# Fitting a helical minibinder to a bacterial protein surface

The binder covered a surface of strands and loops, with aromatic side chains set among polar and charged ones. This surface belonged to a bacterial large polyvalent protein associated domain-containing protein, possibly represented here by a single domain.

Target sequence: MAYVSKERKAAVVPNIKKVLKKYGVKGTVKVEHHATLCVTLRKIPVGLFPENQTREESHRDVNVYHIDTHYQDRARDFLSELLDAMKGEEWYDRSDAQYDHFDTAWYNSIRIGEWNKAPELV

Starting binder, 93 residues: SEEKEYRKIKEKYLQPKLGLQELQFRTHHKIKYYKKKLKKSKDGKERKKYKKLIKLYTKLAKIAEKIQKILSKIRSILKQIRAEFGFKDDDDQ

A model of the two together, with the target as the first chain:
């Protein structure tokens, strides 16, 4: 069963913050439902993402399974590095769909902005 | 009380977010599996079946994403209600 403790979150936060700083992004890290590590991007540099991906009326959820096909250039690099930092060394996915075995350490979620609050462009 | 109602709504009606997270995870692996089977298959009927299964699991994943966004709206409204009354948020619920 997927599970991420506050202690596990604290262990990956330094690396998450390094990636955020590298790309000039500000955001928050939270645990949801004891199973999902969530990063919300609140302030994003102009030009990091295409304008249509940061100007929605509400938040935009990043599909972490399709970063390579949904995002381009520096946005893709940023999101890929961020996801790697969220995983750290203790994350795993031991799933085998042939036998209907689904086993991951925890779920990762990335949001651009919050509901009714698009990210601030800096 | 407002705090009891807030915690009841959060406990009962946001729990599906975890199930939808699991569904997105499971469908991701099913799509990968049937794409692998399709790549290796040379039989026309098998290939048609695998293409259909990939399409169906992709639809499930997209529906799960839509429902997740709606549940995120509910959570955001609950956070605003909490802020108006000053309740603390207990992540262990």
């Amino acid at each position: 069963m997927a599970y991420v403790s506050k202690e596990r979150k604290a262990a990956v936060v330094p690396n998450i913050k390094k990636v955020l700083k590298k790309y000039g992004v500000k955001g928050t890290v939270k645990v949801e439902h004891h199973a999902t590590l969530c990063v919300t991007l609140r302030k994003i540099p102009v030009g990091l993402f295409p304008e249509n991906q940061t100007r929605e009326e509400s938040h935009r959820d990043v599909n972490v399974y399709h970063i390579d096909t949904h995002y381009q250039d520096r946005a893709r690099d940023f999101l890929s590095e961020l996801l790697d930092a969220m995983k750290g060394e203790e994350w795993y996915d031991r799933s085998d769909a042939q036998y209907d075995h689904f086993d991951t350490a925890w779920y990762n979620s990335i949001r651009i902005g919050e509901w009714n609050k698009a990210p601030e462009l800096v | 009380s407002e705090e009891k109602e807030y915690r009841k709504i959060k406990e009962k009606y946001l729990q599906p977010k975890l199930g939808l997270q699991e569904l997105q995870f499971r469908t991701h692996h099913k799509i990968k599996y049937y794409k692998k089977k399709l790549k290796k298959s040379k039989d026309g009927k098998e290939r048609k079946k695998y293409k259909k299964l990939i399409k169906l699991y992709t639809k499930l994943a997209k529906i799960a994403e839509k429902i997740q966004k709606i549940l995120s709206k509910i959570r955001s409204i609950l956070k605003q209600i909490r802020a108006e009354f000053g309740f603390k948020d207990d992540d262990d619920q």

All structures and binding effects here were model predictions, and experiments might show something different.

The binder's helix 1 ran from target H33 past Y107 and Y65 to the loop spanning D93 to T104. Helix 2 met target N63, E32 and W115. Each trial made replacements in the binder and was compared with the reference, the best design up to that point.

## Helix 1 beside target D93 and Y107

Trial 1 combined H29F in helix 1 with K69Y in helix 2, and predicted affinity fell sharply. Binder H29 had hydrogen-bonded to target D93 and rested against S95 and F102, while binder K69 only grazed target D61. Phenylalanine cannot form that hydrogen bond, but the complex was too uncertain to reveal new contacts, and neither replacement could be blamed alone.

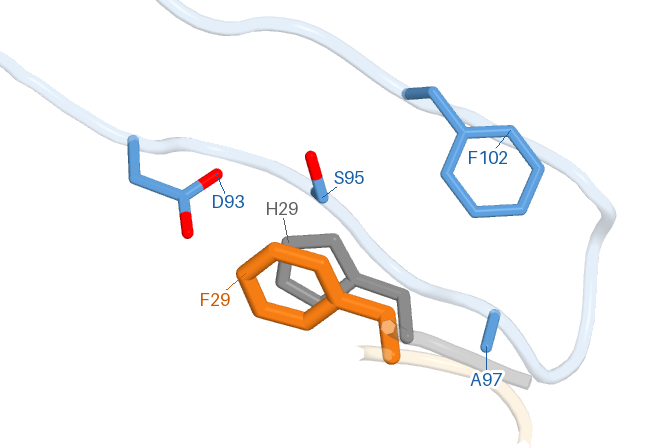
H29F near target D93, S95, A97 and F102, with the old side chain gray, the new one orange and target residues blue. Only one of the repeated predictions is pictured each time, with dashes for its possible hydrogen bonds; only those that persist from model to model count as bonds in the text.

In trial 2, Q21E in helix 1 made computed binding go down. The glutamine had lain against target Y107, and the variant could not be placed reliably. Glutamate has nearly the same shape, so its charge or the loss of the amide's hydrogen-bond donor may have been responsible.

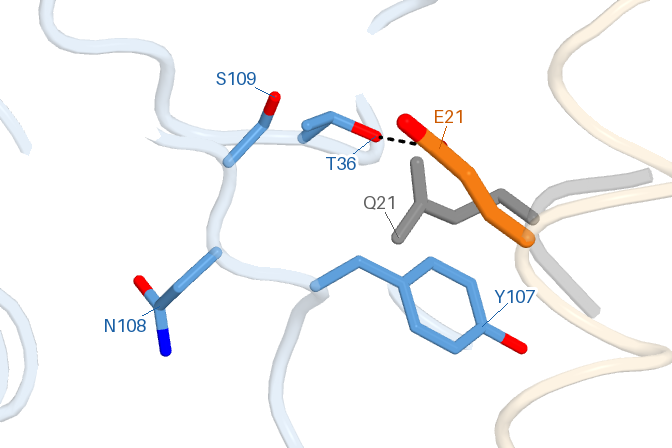
Q21E beside target T36, Y107, N108 and S109.

## Helix 2 beside target E32

Trial 3 paired R75E in helix 2 with D91I in the binder's tail, and predicted affinity held steady. Binder R75 had formed a salt bridge with target E32 while lying near the positive R111. Glutamate traded these for a possible repulsion from E32. Isoleucine lost the aspartate's faint contacts with target K6, V31 and H34. The starting design was kept.

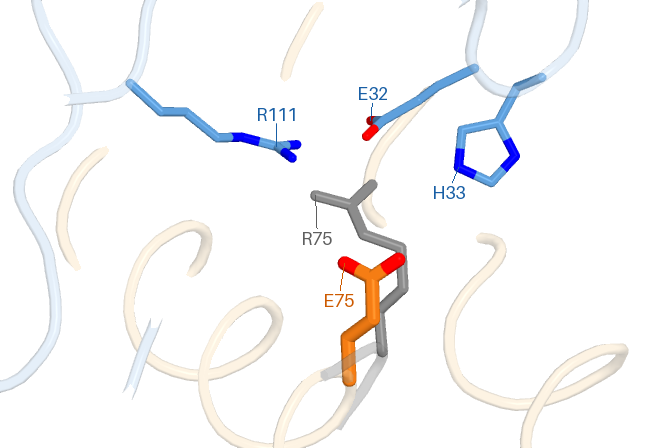
R75E with target E32, H33 and R111.

E65I and R75Y, both in helix 2, scored level with the reference in trial 4 and were not kept. Isoleucine gave up a hydrogen bond to target N63, and tyrosine found no lasting partner. Binder E22 also left target Y107, although a new salt bridge between binder K69 and target E56 may have compensated.

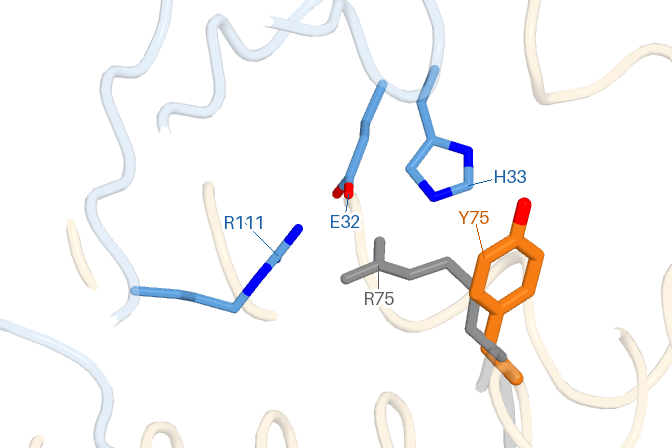
R75Y near target E32, H33 and R111.

## Helix 1 along the target's aromatic patch

With R26Y in helix 1 and D92M in the tail, trial 5 scored below the reference. Binder R26 had leaned on target F102, whereas D92 had no consistent partner. That made the arginine the likelier loss, but the variant's placement was too doubtful to confirm it.

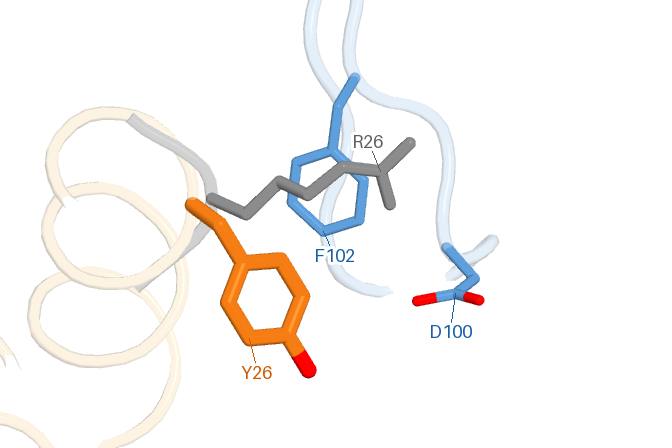
R26Y beside target D100 and F102.

Trial 6 introduced Q21N and K30Y in helix 1, leaving computed binding about where it was. Asparagine stayed against target Y107 and added a hydrogen bond to T36. Tyrosine exchanged the lysine's salt bridge with target D100 for a hydrogen bond, and laid its ring against A97 and F102. Despite the added contacts, the pair did not displace the reference.

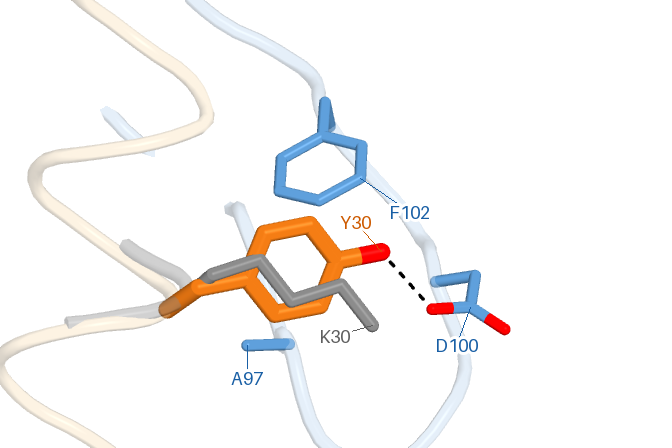
K30Y among target A97, D100 and F102.

Predicted affinity was also essentially unchanged in trial 7, by H29L in helix 1 and R75Q in helix 2. Leucine retained contact with target F102 but lost D93 and S95. Glutamine hydrogen-bonded to target E32 in place of the salt bridge. Neither original polar interaction seemed indispensable, though the pair was not adopted.

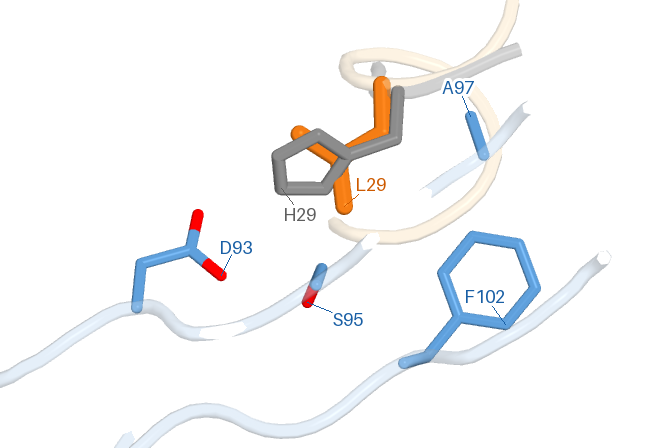
H29L facing target D93, S95, A97 and F102.

Trial 8 joined E22S to H29F in helix 1, and computed binding went down. The original residues had touched target Y107 and the D93, S95 and F102 cluster, respectively. No dependable arrangement emerged for the variant. Since leucine had been tolerated at position 29, the phenyl ring's bulk was a more plausible problem than the missing hydrogen bond, although E22S could have contributed.

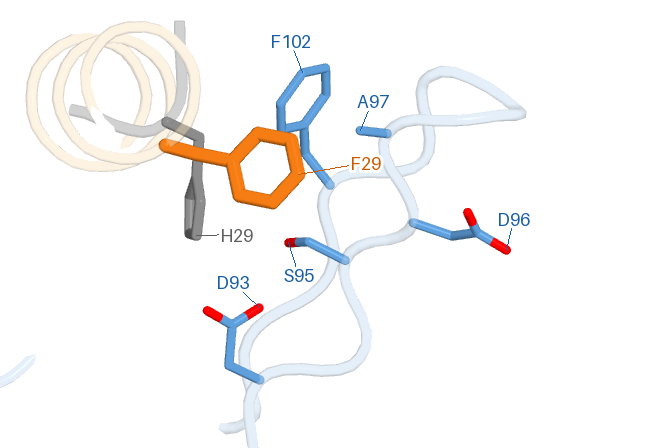
H29F near target D93, S95, D96, A97 and F102.

Q21N alone, in trial 9, scored below the reference. The shorter side chain may have fitted target Y107 less well than glutamine, but the modelled complex was too uncertain to tell. The result suggested that K30Y had offset a cost in trial 6.

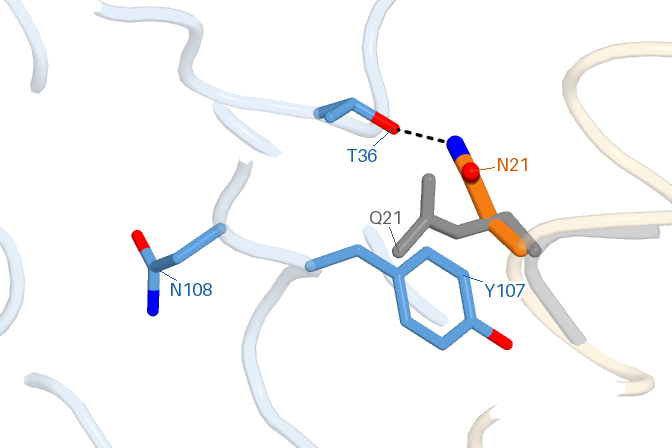
Q21N beside target T36, Y107 and N108.

Predicted affinity fell in trial 10, which combined Y33R in helix 1 with D91E in the tail. Binder Y33 had covered target A97 and Q98, while D91 only brushed the target. Exchanging a flat ring for a flexible, charged chain may have hurt, but there was no trustworthy geometry to inspect.

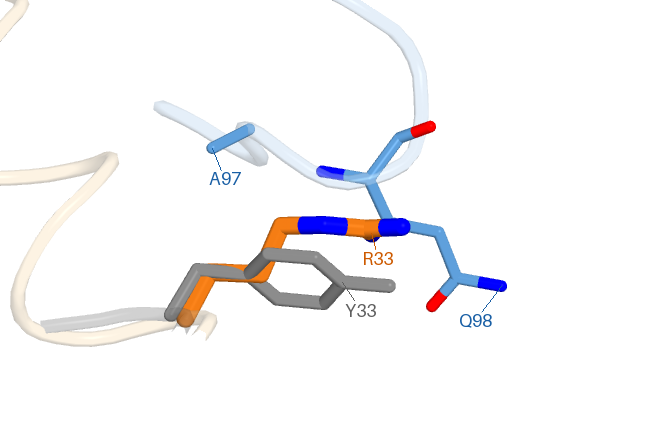
Y33R next to target A97 and Q98.

Trial 11 made F25W and H29F in helix 1, and computed binding went down steeply. Binder F25 had nestled among target D93, F102, T104 and Y107, one helical turn from H29. Enlarging both rings could have crowded this shared surface, though the variant's position remained unresolved.

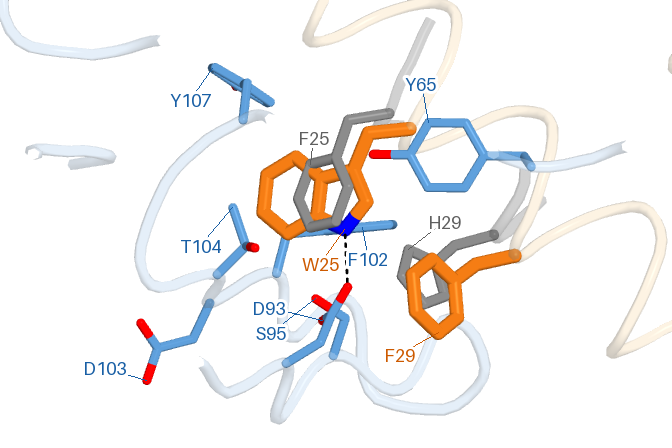
F25W and H29F with target Y65, D93, S95, F102, D103, T104 and Y107.

In trial 12, K30Y alone made predicted affinity rise. As in trial 6, the salt bridge with target D100 became a hydrogen bond, and the ring met A97 and F102. Tyrosine probably suited this site because it covered nonpolar surface while still offering the aspartate a partner. Binder D92 also gained contact with target K30. This design became the reference.

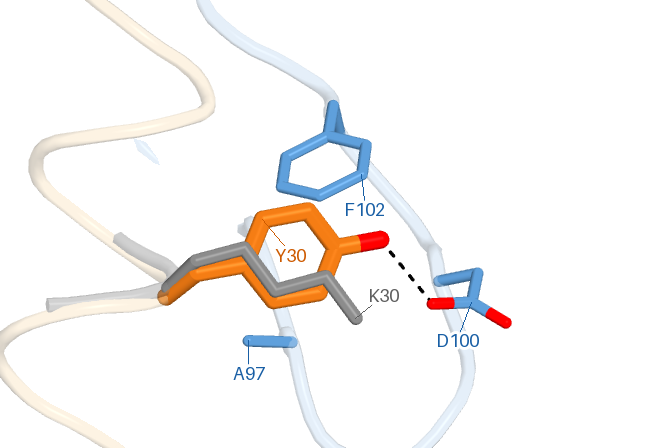
K30Y against target A97, D100 and F102.

F25E in helix 1 and K73F in helix 2 took trial 13 below the new reference's score. Glutamate hydrogen-bonded to target S95, T104 and Y107, but lost the contact with F102 and brought negative charge close to D93. Binder F73 lay against target W115, as the lysine had. Position 25 seemed the likelier cause, with hydrogen bonds a poor substitute for an enclosed ring.

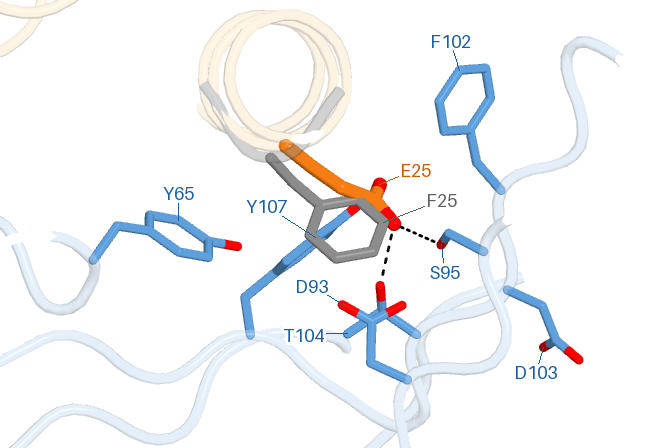
F25E among target Y65, D93, S95, F102, D103, T104 and Y107.

## The edges at target N63 and H33

Trial 14 combined H28Y in helix 1 with E65D in helix 2, and computed binding went up. Binder Y28 rested on target Y65, as the histidine had, but offered a larger ring. Binder E65 had only skimmed target N63 in the reference, whereas the shorter aspartate sat against it and formed a hydrogen bond. Elsewhere, binder K17 gained a salt bridge with target E32, and Q21 a hydrogen bond to T36. Both replacements were carried forward, their separate contributions unknown.

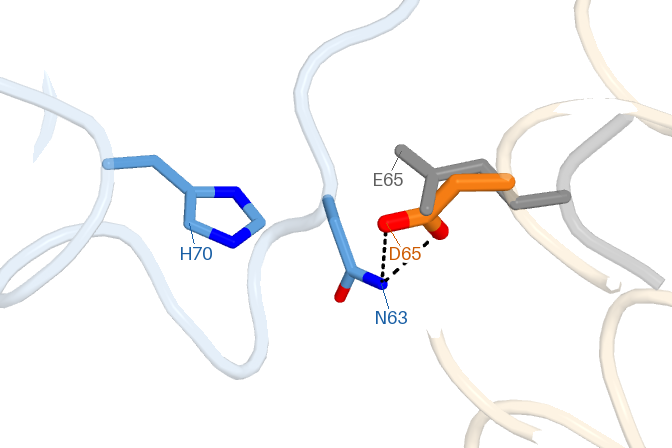
E65D near target N63 and H70.

Predicted affinity rose in trial 15 with L14Y in helix 1 and A61D in helix 2. Leucine had touched target H33, and tyrosine extended that contact to E32. Alanine had lacked a stable partner, while binder D61 hydrogen-bonded to target N63, whose amide suits a carboxylate. Binder E11 reached target H33, and binder D92 formed a backbone hydrogen bond with target V31, although the K17 salt bridge disappeared. Either replacement could have helped, and both entered the reference.

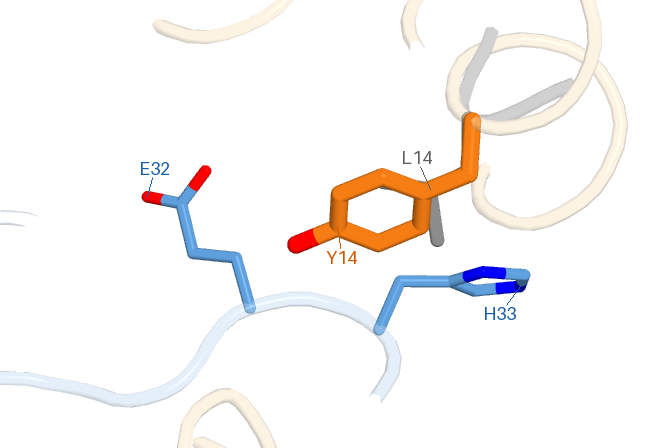
L14Y beside target E32 and H33.

## The central face of helix 1

Trial 16, with Q21W and Q24V, scored below the reference. Tryptophan touched target T36 and Y107 but lost the glutamine's hydrogen bond to T36. Valine preserved position 24's contact with target Y65. Binder E11 left target H33 and binder D65 loosened against target N63, suggesting that the changed side chains had shifted the fit.

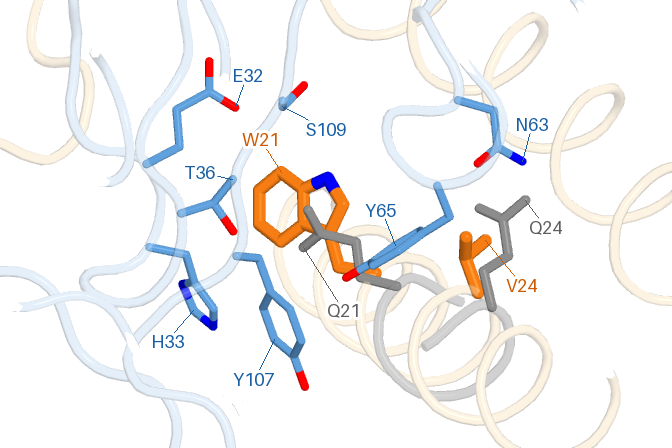
Q21W and Q24V with target E32, H33, T36, N63, Y65, Y107 and S109.

L18Y and H29Y made computed binding go down in trial 17. Binder position 18 switched from target H33 to Y107. Binder Y29 kept the hydrogen bond to target D93 and the contacts with S95 and F102. It also pressed against D93, which binder F25 no longer touched. Crowding was again plausible, though L18Y might have shared the responsibility.

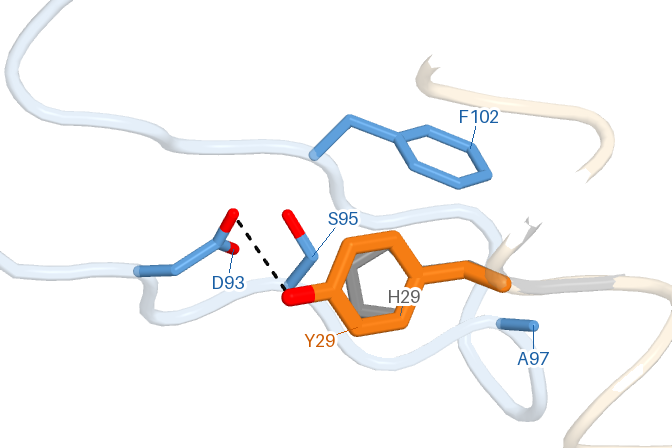
H29Y facing target D93, S95, A97 and F102.

## The interface as a whole

The best design came from trial 15 and carried L14Y, H28Y, K30Y, A61D and E65D. It scored far above the start, and its interface was predicted with confidence.

Final binder: SEEKEYRKIKEKYYQPKLGLQELQFRTYHYIKYYKKKLKKSKDGKERKKYKKLIKLYTKLDKIADKIQKILSKIRSILKQIRAEFGFKDDDDQ

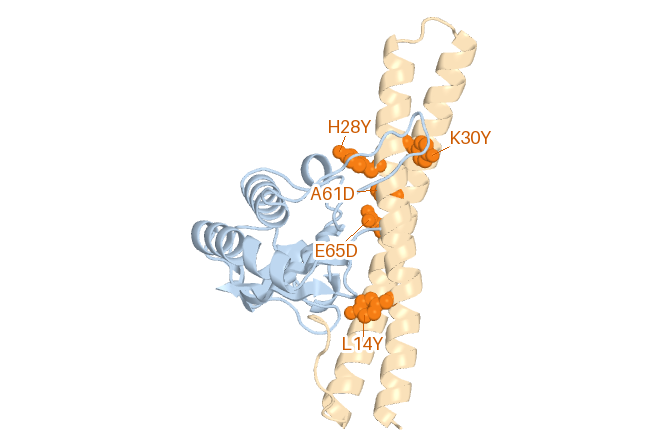
The final complex, with the target pale blue, the binder pale orange and side chains differing from the start shown as orange spheres.

The predictions favored a largely aromatic helix 1 against the target's D93 to Y107 region. Binder F25 and H29 lay at its center, with R26 and Y33 alongside and glutamine at 21 against target T36 and Y107. Tyrosine at binder position 30, combining ring contact with a hydrogen bond, was the only gain traced to a single replacement. At the edges, the predictions favored designs with tyrosines at binder positions 14 and 28, facing target H33 and Y65, and aspartates at 61 and 65, facing target N63. Binder position 75 appeared permissive in the starting design.

The modelled results argued against shortening or negatively charging binder position 21. More tentatively, because the evidence came from paired replacements, they disfavored tryptophan at 21 or 25, larger rings at 29, tyrosine at 18 or 26, and charged residues in place of the rings at 25 and 33.